The target was a DsbA family protein from Klebsiella, a member of the group of enzymes that introduce disulfide bonds into proteins in the bacterial periplasm. Its site combined an exposed β-strand edge with a neighbouring helical surface of hydrophobic and charged residues.

Target sequence: MHSTVKQPPPLVEFFSFYCGPCYAFAERINVDTAIRKRLPDDMKLEKYHVSQMGPLGPALTEAWAVAQYAGVDGKVEKLLFEGLQVKRDIKTAADIVMVFNQLGITSEKYAEMQSNFMVKALIARQDNLVEK

Starting minibinder, 64 residues: DLEEVTFEGENLTEEQAREIIVDAVREHIEEARKKGKSELSLEPPEFERKSPGTLRVKLRFRFV

The two are predicted to dock like this:
Amino acid sequence: MHSTVKQPPPLVEFFSFYCGPCYAFAERINVDTAIRKRLPDDMKLEKYHVSQMGPLGPALTEAWAVAQYAGVDGKVEKLLFEGLQVKRDIKTAADIVMVFNQLGITSEKYAEMQSNFMVKALIARQDNLVEK
Amino acid sequence: DLEEVTFEGENLTEEQAREIIVDAVREHIEEARKKGKSELSLEPPEFERKSPGTLRVKLRFRFV
């Protein structure tokens, strides 16, 4: 191991792309940004999607996992909130994939990531953390 | 394990609301560290419009 730095305890935030207050936290009043600036240096904010809200809940949990795996979670977060709550033009799983297309991730690449073991693990992690 | 923080205000500015929320988060992080907890989680926040111009905010924190 090139480093022996201990894993810092996370601040875990649960959210949904359908949740209005969550959108306010993330994008409208920038609570997440303010939190990140004030976290202890050894602590990170981790955000996990809950599948129980809205008809695309599970598909959005998958999309969040893909976004984290691909390193585009900040951009995807903004676009999905806007598409679901402001523009209201995200109605199907295909519409979710089109958000990734805007960032240069092809539908074929998205499908590859859907099948990726690490992405599947991230999906399961989110679902398990939300469970009672 | 579960702590609930509720605040409300009339005509809160975005900055005022953000600062109240962030202060609450900082306080609970400090509490978790003092108690040796391995994790602090925040559930999806709840907003409630009590009347025109009055917003209630509810935050739920869990210690692990």

In the starting complex, the binder's second strand paired with target V12 and F14, while its helix lay across target F25, I29, V31, A34, I35 and R38. All structures and binding changes here were computed, not measured, and reflect how a predictive model judged each interface. Each mutant was built on and compared with the reference, the best design up to that point.

## Mutant 1: D23N

D23N, in the binder's helix, was predicted to be neutral and was not kept. Aspartate and asparagine both only grazed target R38, so the lost charge probably had little to do in this design.

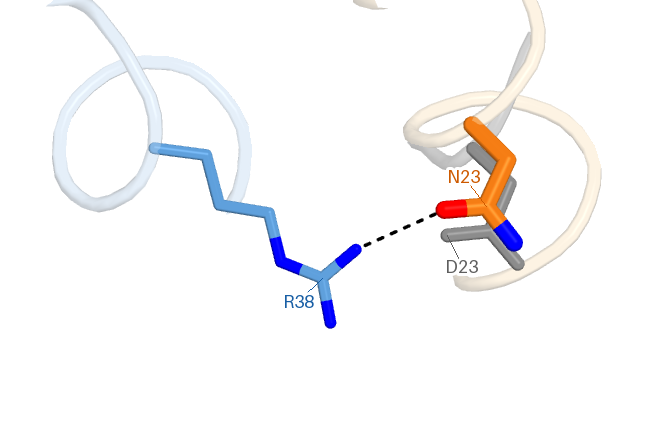
Binder substitution D23N beside target R38, with the old side chain in gray, the new one in orange and the target in blue. Here and below, any dashes link polar atoms that lie close in one sampled model; the discussion ignores those that don't recur across predictions.

## Mutant 2: R26E/S41K

R26E/S41K ranked about level with the starting design, which remained the reference. In the binder's helix, R26 had lacked a stable partner, whereas E26 formed a salt bridge with target R38. On the pairing strand, S41 had touched target V12 and F14; lysine kept F14 and hydrogen-bonded to the backbone of target L129 and K132. Together, these new polar contacts brought no net predicted gain.

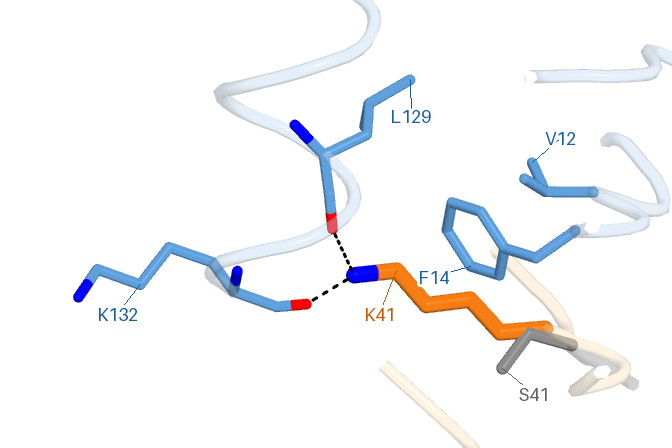
Binder substitution S41K with target V12, F14, L129 and K132.

## Mutant 3: S41I

S41I raised predicted affinity and became the reference. Serine had sat against target V12 and F14, while isoleucine lay against F14 and L129. Nearby, binder L40 gained a backbone hydrogen bond with target P10, extending the strand pairing. Isoleucine is hydrophobic and β-branched, so it plausibly both covered the nonpolar patch and steadied the strand.

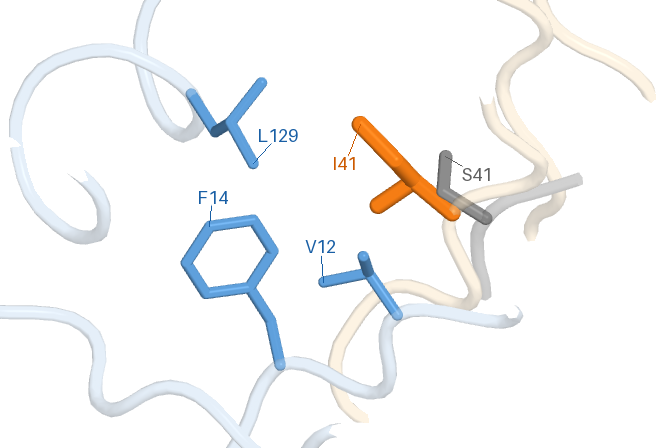
Binder substitution S41I with target V12, F14 and L129.

## Mutant 4: R18E/V64M

R18E/V64M was predicted to be strongly deleterious and was discarded. From the binder's helix, R18 had hydrogen-bonded to the backbone of target I29 and leaned on V31 and A34. Glutamate retained only A34, and the salt bridge between binder E19 and target R38 also disappeared. At the binder's C terminus, methionine touched target K132 just as valine had. R18E is therefore the likelier cause, since a carboxylate cannot donate a hydrogen bond to a backbone carbonyl, but it was not tested alone.

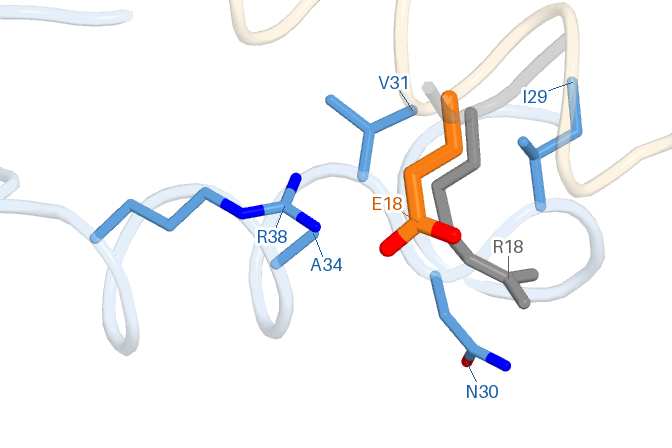
Binder substitution R18E with target I29, N30, V31, A34 and R38.

## Mutant 5: R26E/I29L

The helix pair R26E/I29L ranked higher, and both substitutions were carried forward. Binder R26 had by now come to rest against target R38, placing two positive charges together; glutamate made this a salt bridge. Binder L29 kept isoleucine's contact with target M43 and also reached L11. Both changes were chemically reasonable, but R26E had given no gain alongside S41K, and the credit could not be divided.

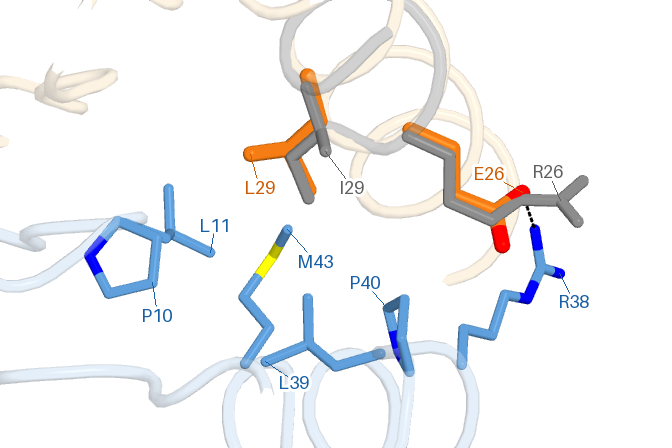
Binder substitutions R26E/I29L with target P10, L11, R38, L39, P40 and M43.

## Mutant 6: E26N/L42F

Predicted affinity was far lower for E26N/L42F, so the reference stood. Binder N26 lost the salt bridge and scarcely reached target R38. On the pairing strand, F42 preserved leucine's backbone hydrogen bonds to target V12 and F14 and added a contact with F25. The missing charge pair, crowding by the aromatic ring, or both may have been responsible.

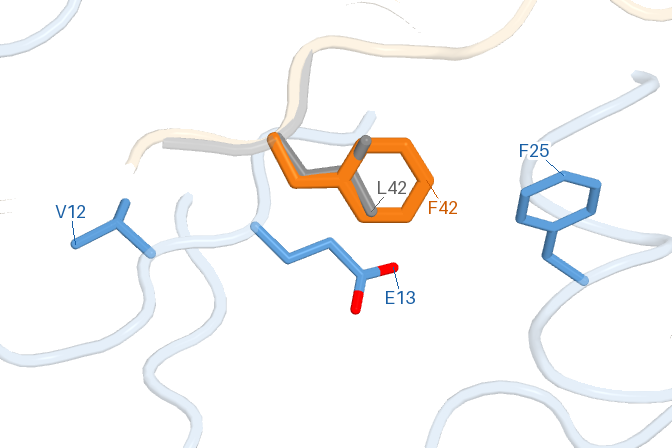
Binder substitution L42F with target V12, E13 and F25.

## Mutant 7: L2R/E14D

L2R/E14D was predicted to be beneficial and became the reference. On the binder's first strand, L2 had made no lasting contact, whereas arginine formed a salt bridge with target E131. Early in the helix, D14 kept glutamate's salt bridge with target R28 and also touched I29. The added charge pair offers a plausible explanation, although the shorter acid may have contributed.

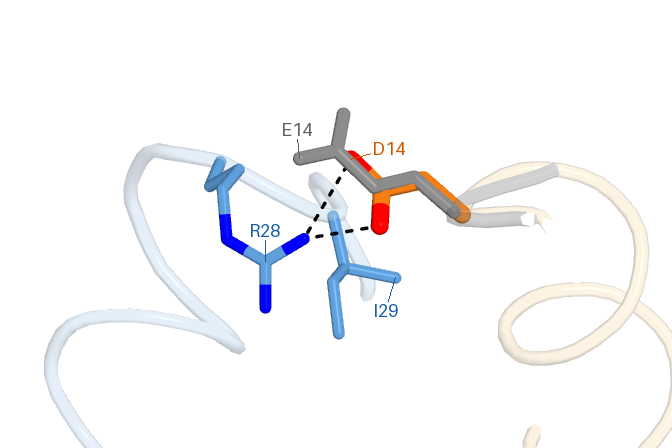
Binder substitution E14D with target R28 and I29.

## Mutant 8: G36Q/L42V

G36Q/L42V left the ranking essentially unchanged and was not adopted. Binder G36, in a loop, had only brushed target K6, and glutamine found no regular partner. Binder V42 lost leucine's contact with target E13 but kept the hydrogen bonds to V12 and F14. This suggested that position 42 worked mainly through its backbone and could accept a smaller aliphatic side chain.

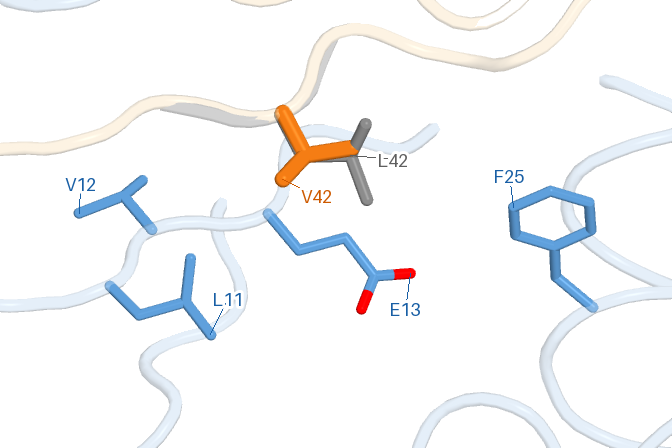
Binder substitution L42V with target L11, V12, E13 and F25.

## Mutant 9: A32E

A32E, late in the binder's helix, ranked lower and was dropped. Alanine had lightly touched target P9, while glutamate made no persistent contact. Binder V25 also lost target L11, and binder E39 lost target P10. A larger, charged side chain may have fitted poorly beside this nonpolar stretch and disturbed the surrounding packing.

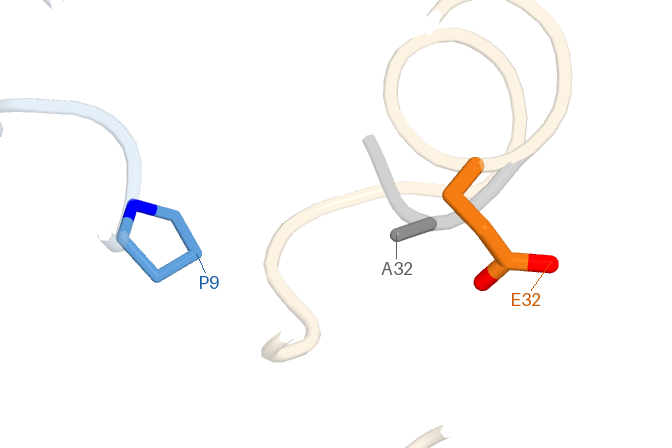
Binder substitution A32E with target P9.

## Mutant 10: D23Q/L40Y

The prediction for D23Q/L40Y was neutral, and neither substitution was retained. Binder D23 formed a salt bridge with target R38 in this reference, which glutamine replaced with a hydrogen bond. Binder Y40 added target P9 and M43 to leucine's contact with L11, but lost the backbone hydrogen bond to P10. Broader side-chain contact may have offset the shorter strand pairing.

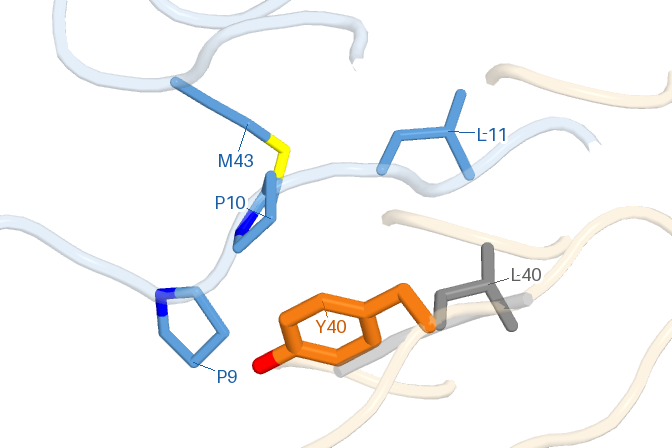
Binder substitution L40Y with target P9, P10, L11 and M43.

## Mutant 11: D14E/I41E

D14E/I41E lowered predicted affinity and was set aside. Binder E14 still formed the salt bridge with target R28 and still touched I29. At binder position 41, glutamate stayed against target F14 but exchanged L129 for V12. Placing a carboxylate on this hydrophobic patch was probably costly, consistent with the gain from S41I, though the reversion at position 14 could have shared the blame.

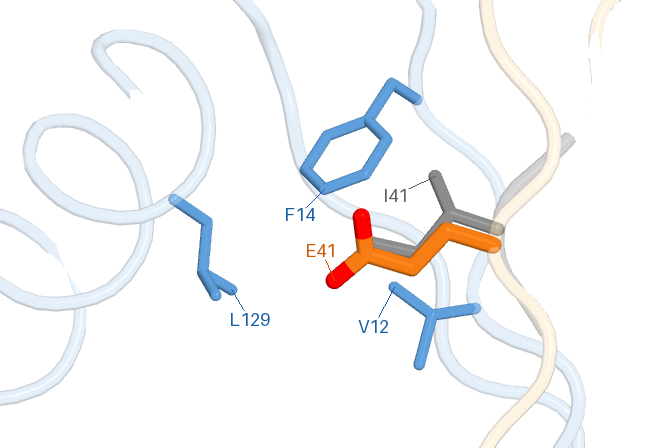
Binder substitution I41E with target V12, F14 and L129.

## Mutant 12: A17I/I21V

A17I/I21V ranked higher and became the reference. Binder A17 had no consistent contact, whereas isoleucine reached target I29. One helical turn away, the smaller V21 maintained isoleucine's contacts with target F25 and V31. The pair thus widened the hydrophobic contact, a likely source of the gain, with valine perhaps making room for its larger neighbour.

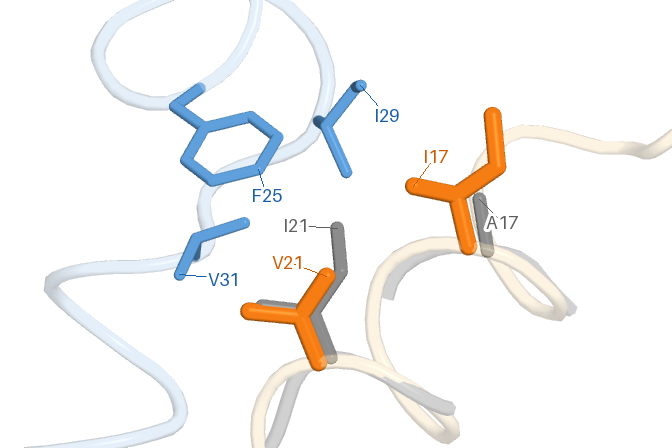
Binder substitutions A17I/I21V with target F25, I29 and V31.

## Mutant 13: D23L

D23L made no appreciable difference to predicted affinity, and aspartate stayed. Leucine gave up the salt bridge with target R38 and gained nothing in its place. That bridge appeared dispensable, perhaps because binder E26 already paired with the same arginine.

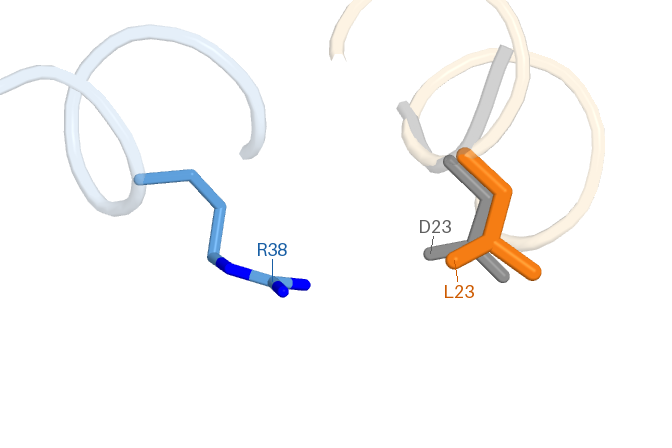
Binder substitution D23L with target R38.

## Mutant 14: V22Q

V22Q was predicted to be neutral and was not carried forward. In the binder's helix, valine had nestled against target A34, I35 and R38. Glutamine lost I35 but hydrogen-bonded to R38 and the backbone of A34. Polar bonds apparently compensated for nonpolar contact on this mixed surface.

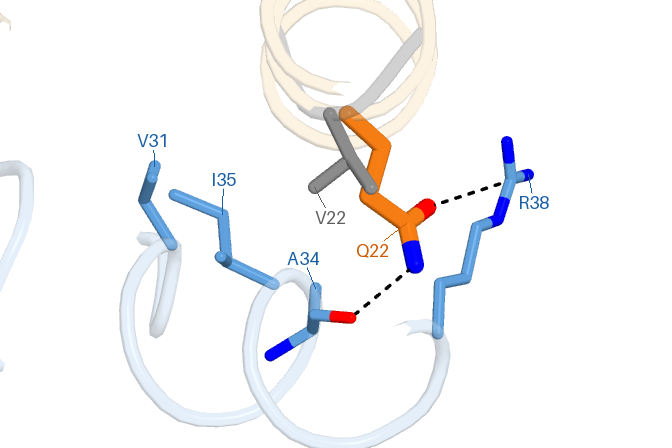
Binder substitution V22Q with target V31, A34, I35 and R38.

## Mutant 15: I17A/R33K

I17A/R33K ranked below the reference and was rejected. Returning binder position 17 to alanine removed its contact with target I29. At the far end of the helix, R33 had only skimmed target K6 and P9, and lysine skimmed P9 alone. Together with mutant 12, this pointed to a useful role for binder I17, although neither mutant isolated it.

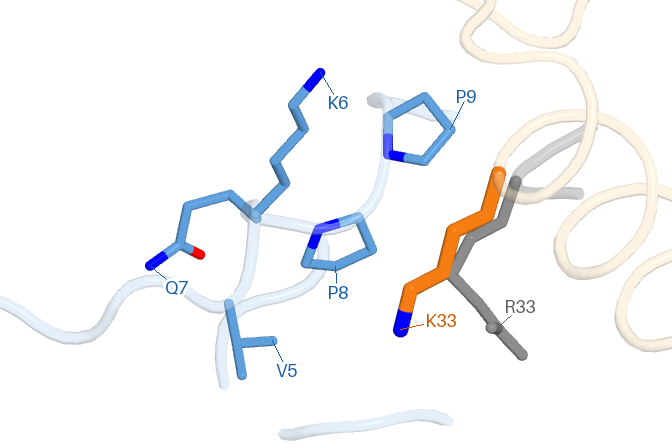
Binder substitution R33K with target V5, K6, Q7, P8 and P9.

## Mutant 16: D14H/E39P

D14H/E39P ranked alongside the reference without replacing it. Binder H14 stayed against target R28 and I29, trading the salt bridge for a hydrogen bond to the R28 backbone. On the pairing strand, E39 had touched target P10 and L129 and formed a salt bridge with R125; proline touched only V12. The contacts did not readily explain why these losses were tolerated.

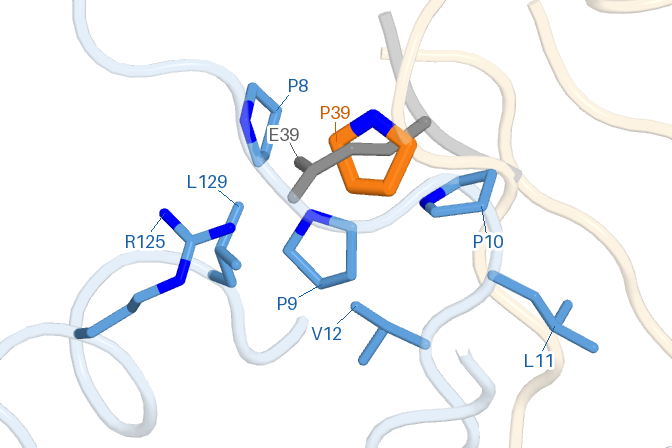
Binder substitution E39P with target P8 through V12, R125 and L129.

## Mutant 17: L29V/P44G

L29V/P44G was predicted to be deleterious and was not kept. Binder V29 touched target M43 as leucine had, but elsewhere on the helix V21 lost target V31 and V25 lost target L11. In the loop after the pairing strand, P44 had rested against target F14 and C22; glycine instead made a backbone hydrogen bond with F14. A more flexible loop, a less well seated helix, or both could account for the decline.

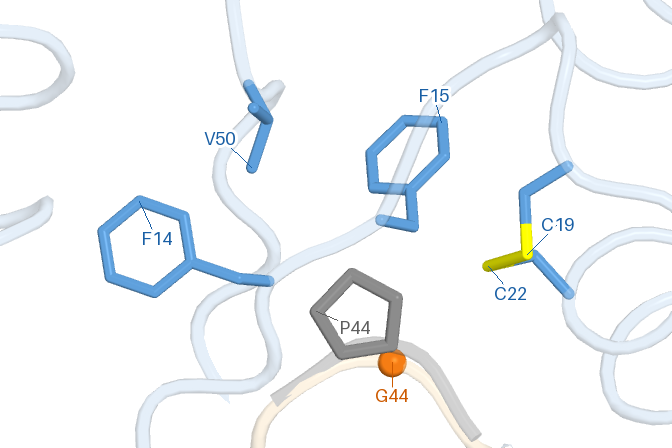
Binder substitution P44G with target F14, F15, C19, C22 and V50.

## The final design

The best design was mutant 12, which ranked far higher than the start and carried L2R/E14D/A17I/I21V/R26E/I29L/S41I.

Final sequence: DREEVTFEGENLTDEQIREIVVDAVEEHLEEARKKGKSELILEPPEFERKSPGTLRVKLRFRFV

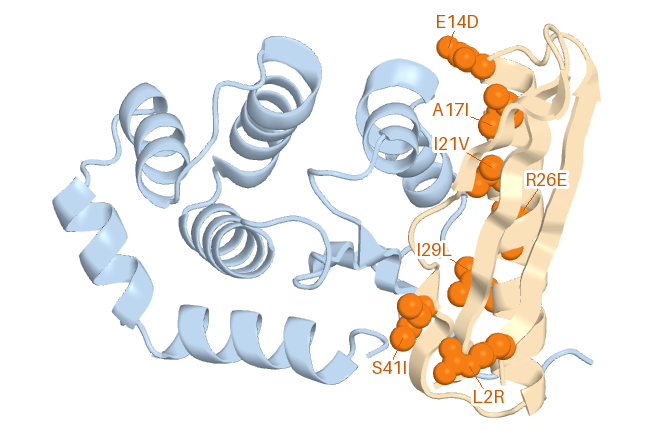
The whole final complex, with the target in pale blue, the binder in pale orange and side chains that differ from the start as orange spheres.

## What the target wants from a binder

The predictions favored a binder strand whose positions 40 and 42 paired with the backbone of target P10, V12 and F14. Isoleucine at binder position 41, covering target F14 and L129, gave the only gain traced to a single substitution. Leucine or valine suited position 42. Beyond it, binder P44 met target F14 and C22, while binder P45 and F47, never varied, covered target P21 and F25.

Along the binder's helix, the favored pattern was aliphatic side chains at 17, 21, 25 and 29, facing target I29, F25, V31, L11 and M43, with arginine at 18 bonding to the target backbone. Higher-ranked designs also paired binder E26 with target R38 and binder R2 with target E131, although the evidence for these choices came from double mutants. Salt bridges from binder positions 14, 23 and 39 appeared replaceable.

The predictions disfavored glutamate at binder position 32. Less certainly, because each came with a second substitution, they also argued against glutamate at 18 or 41, asparagine at 26, phenylalanine at 42, glycine at 44, and trimming position 17 to alanine or 29 to valine.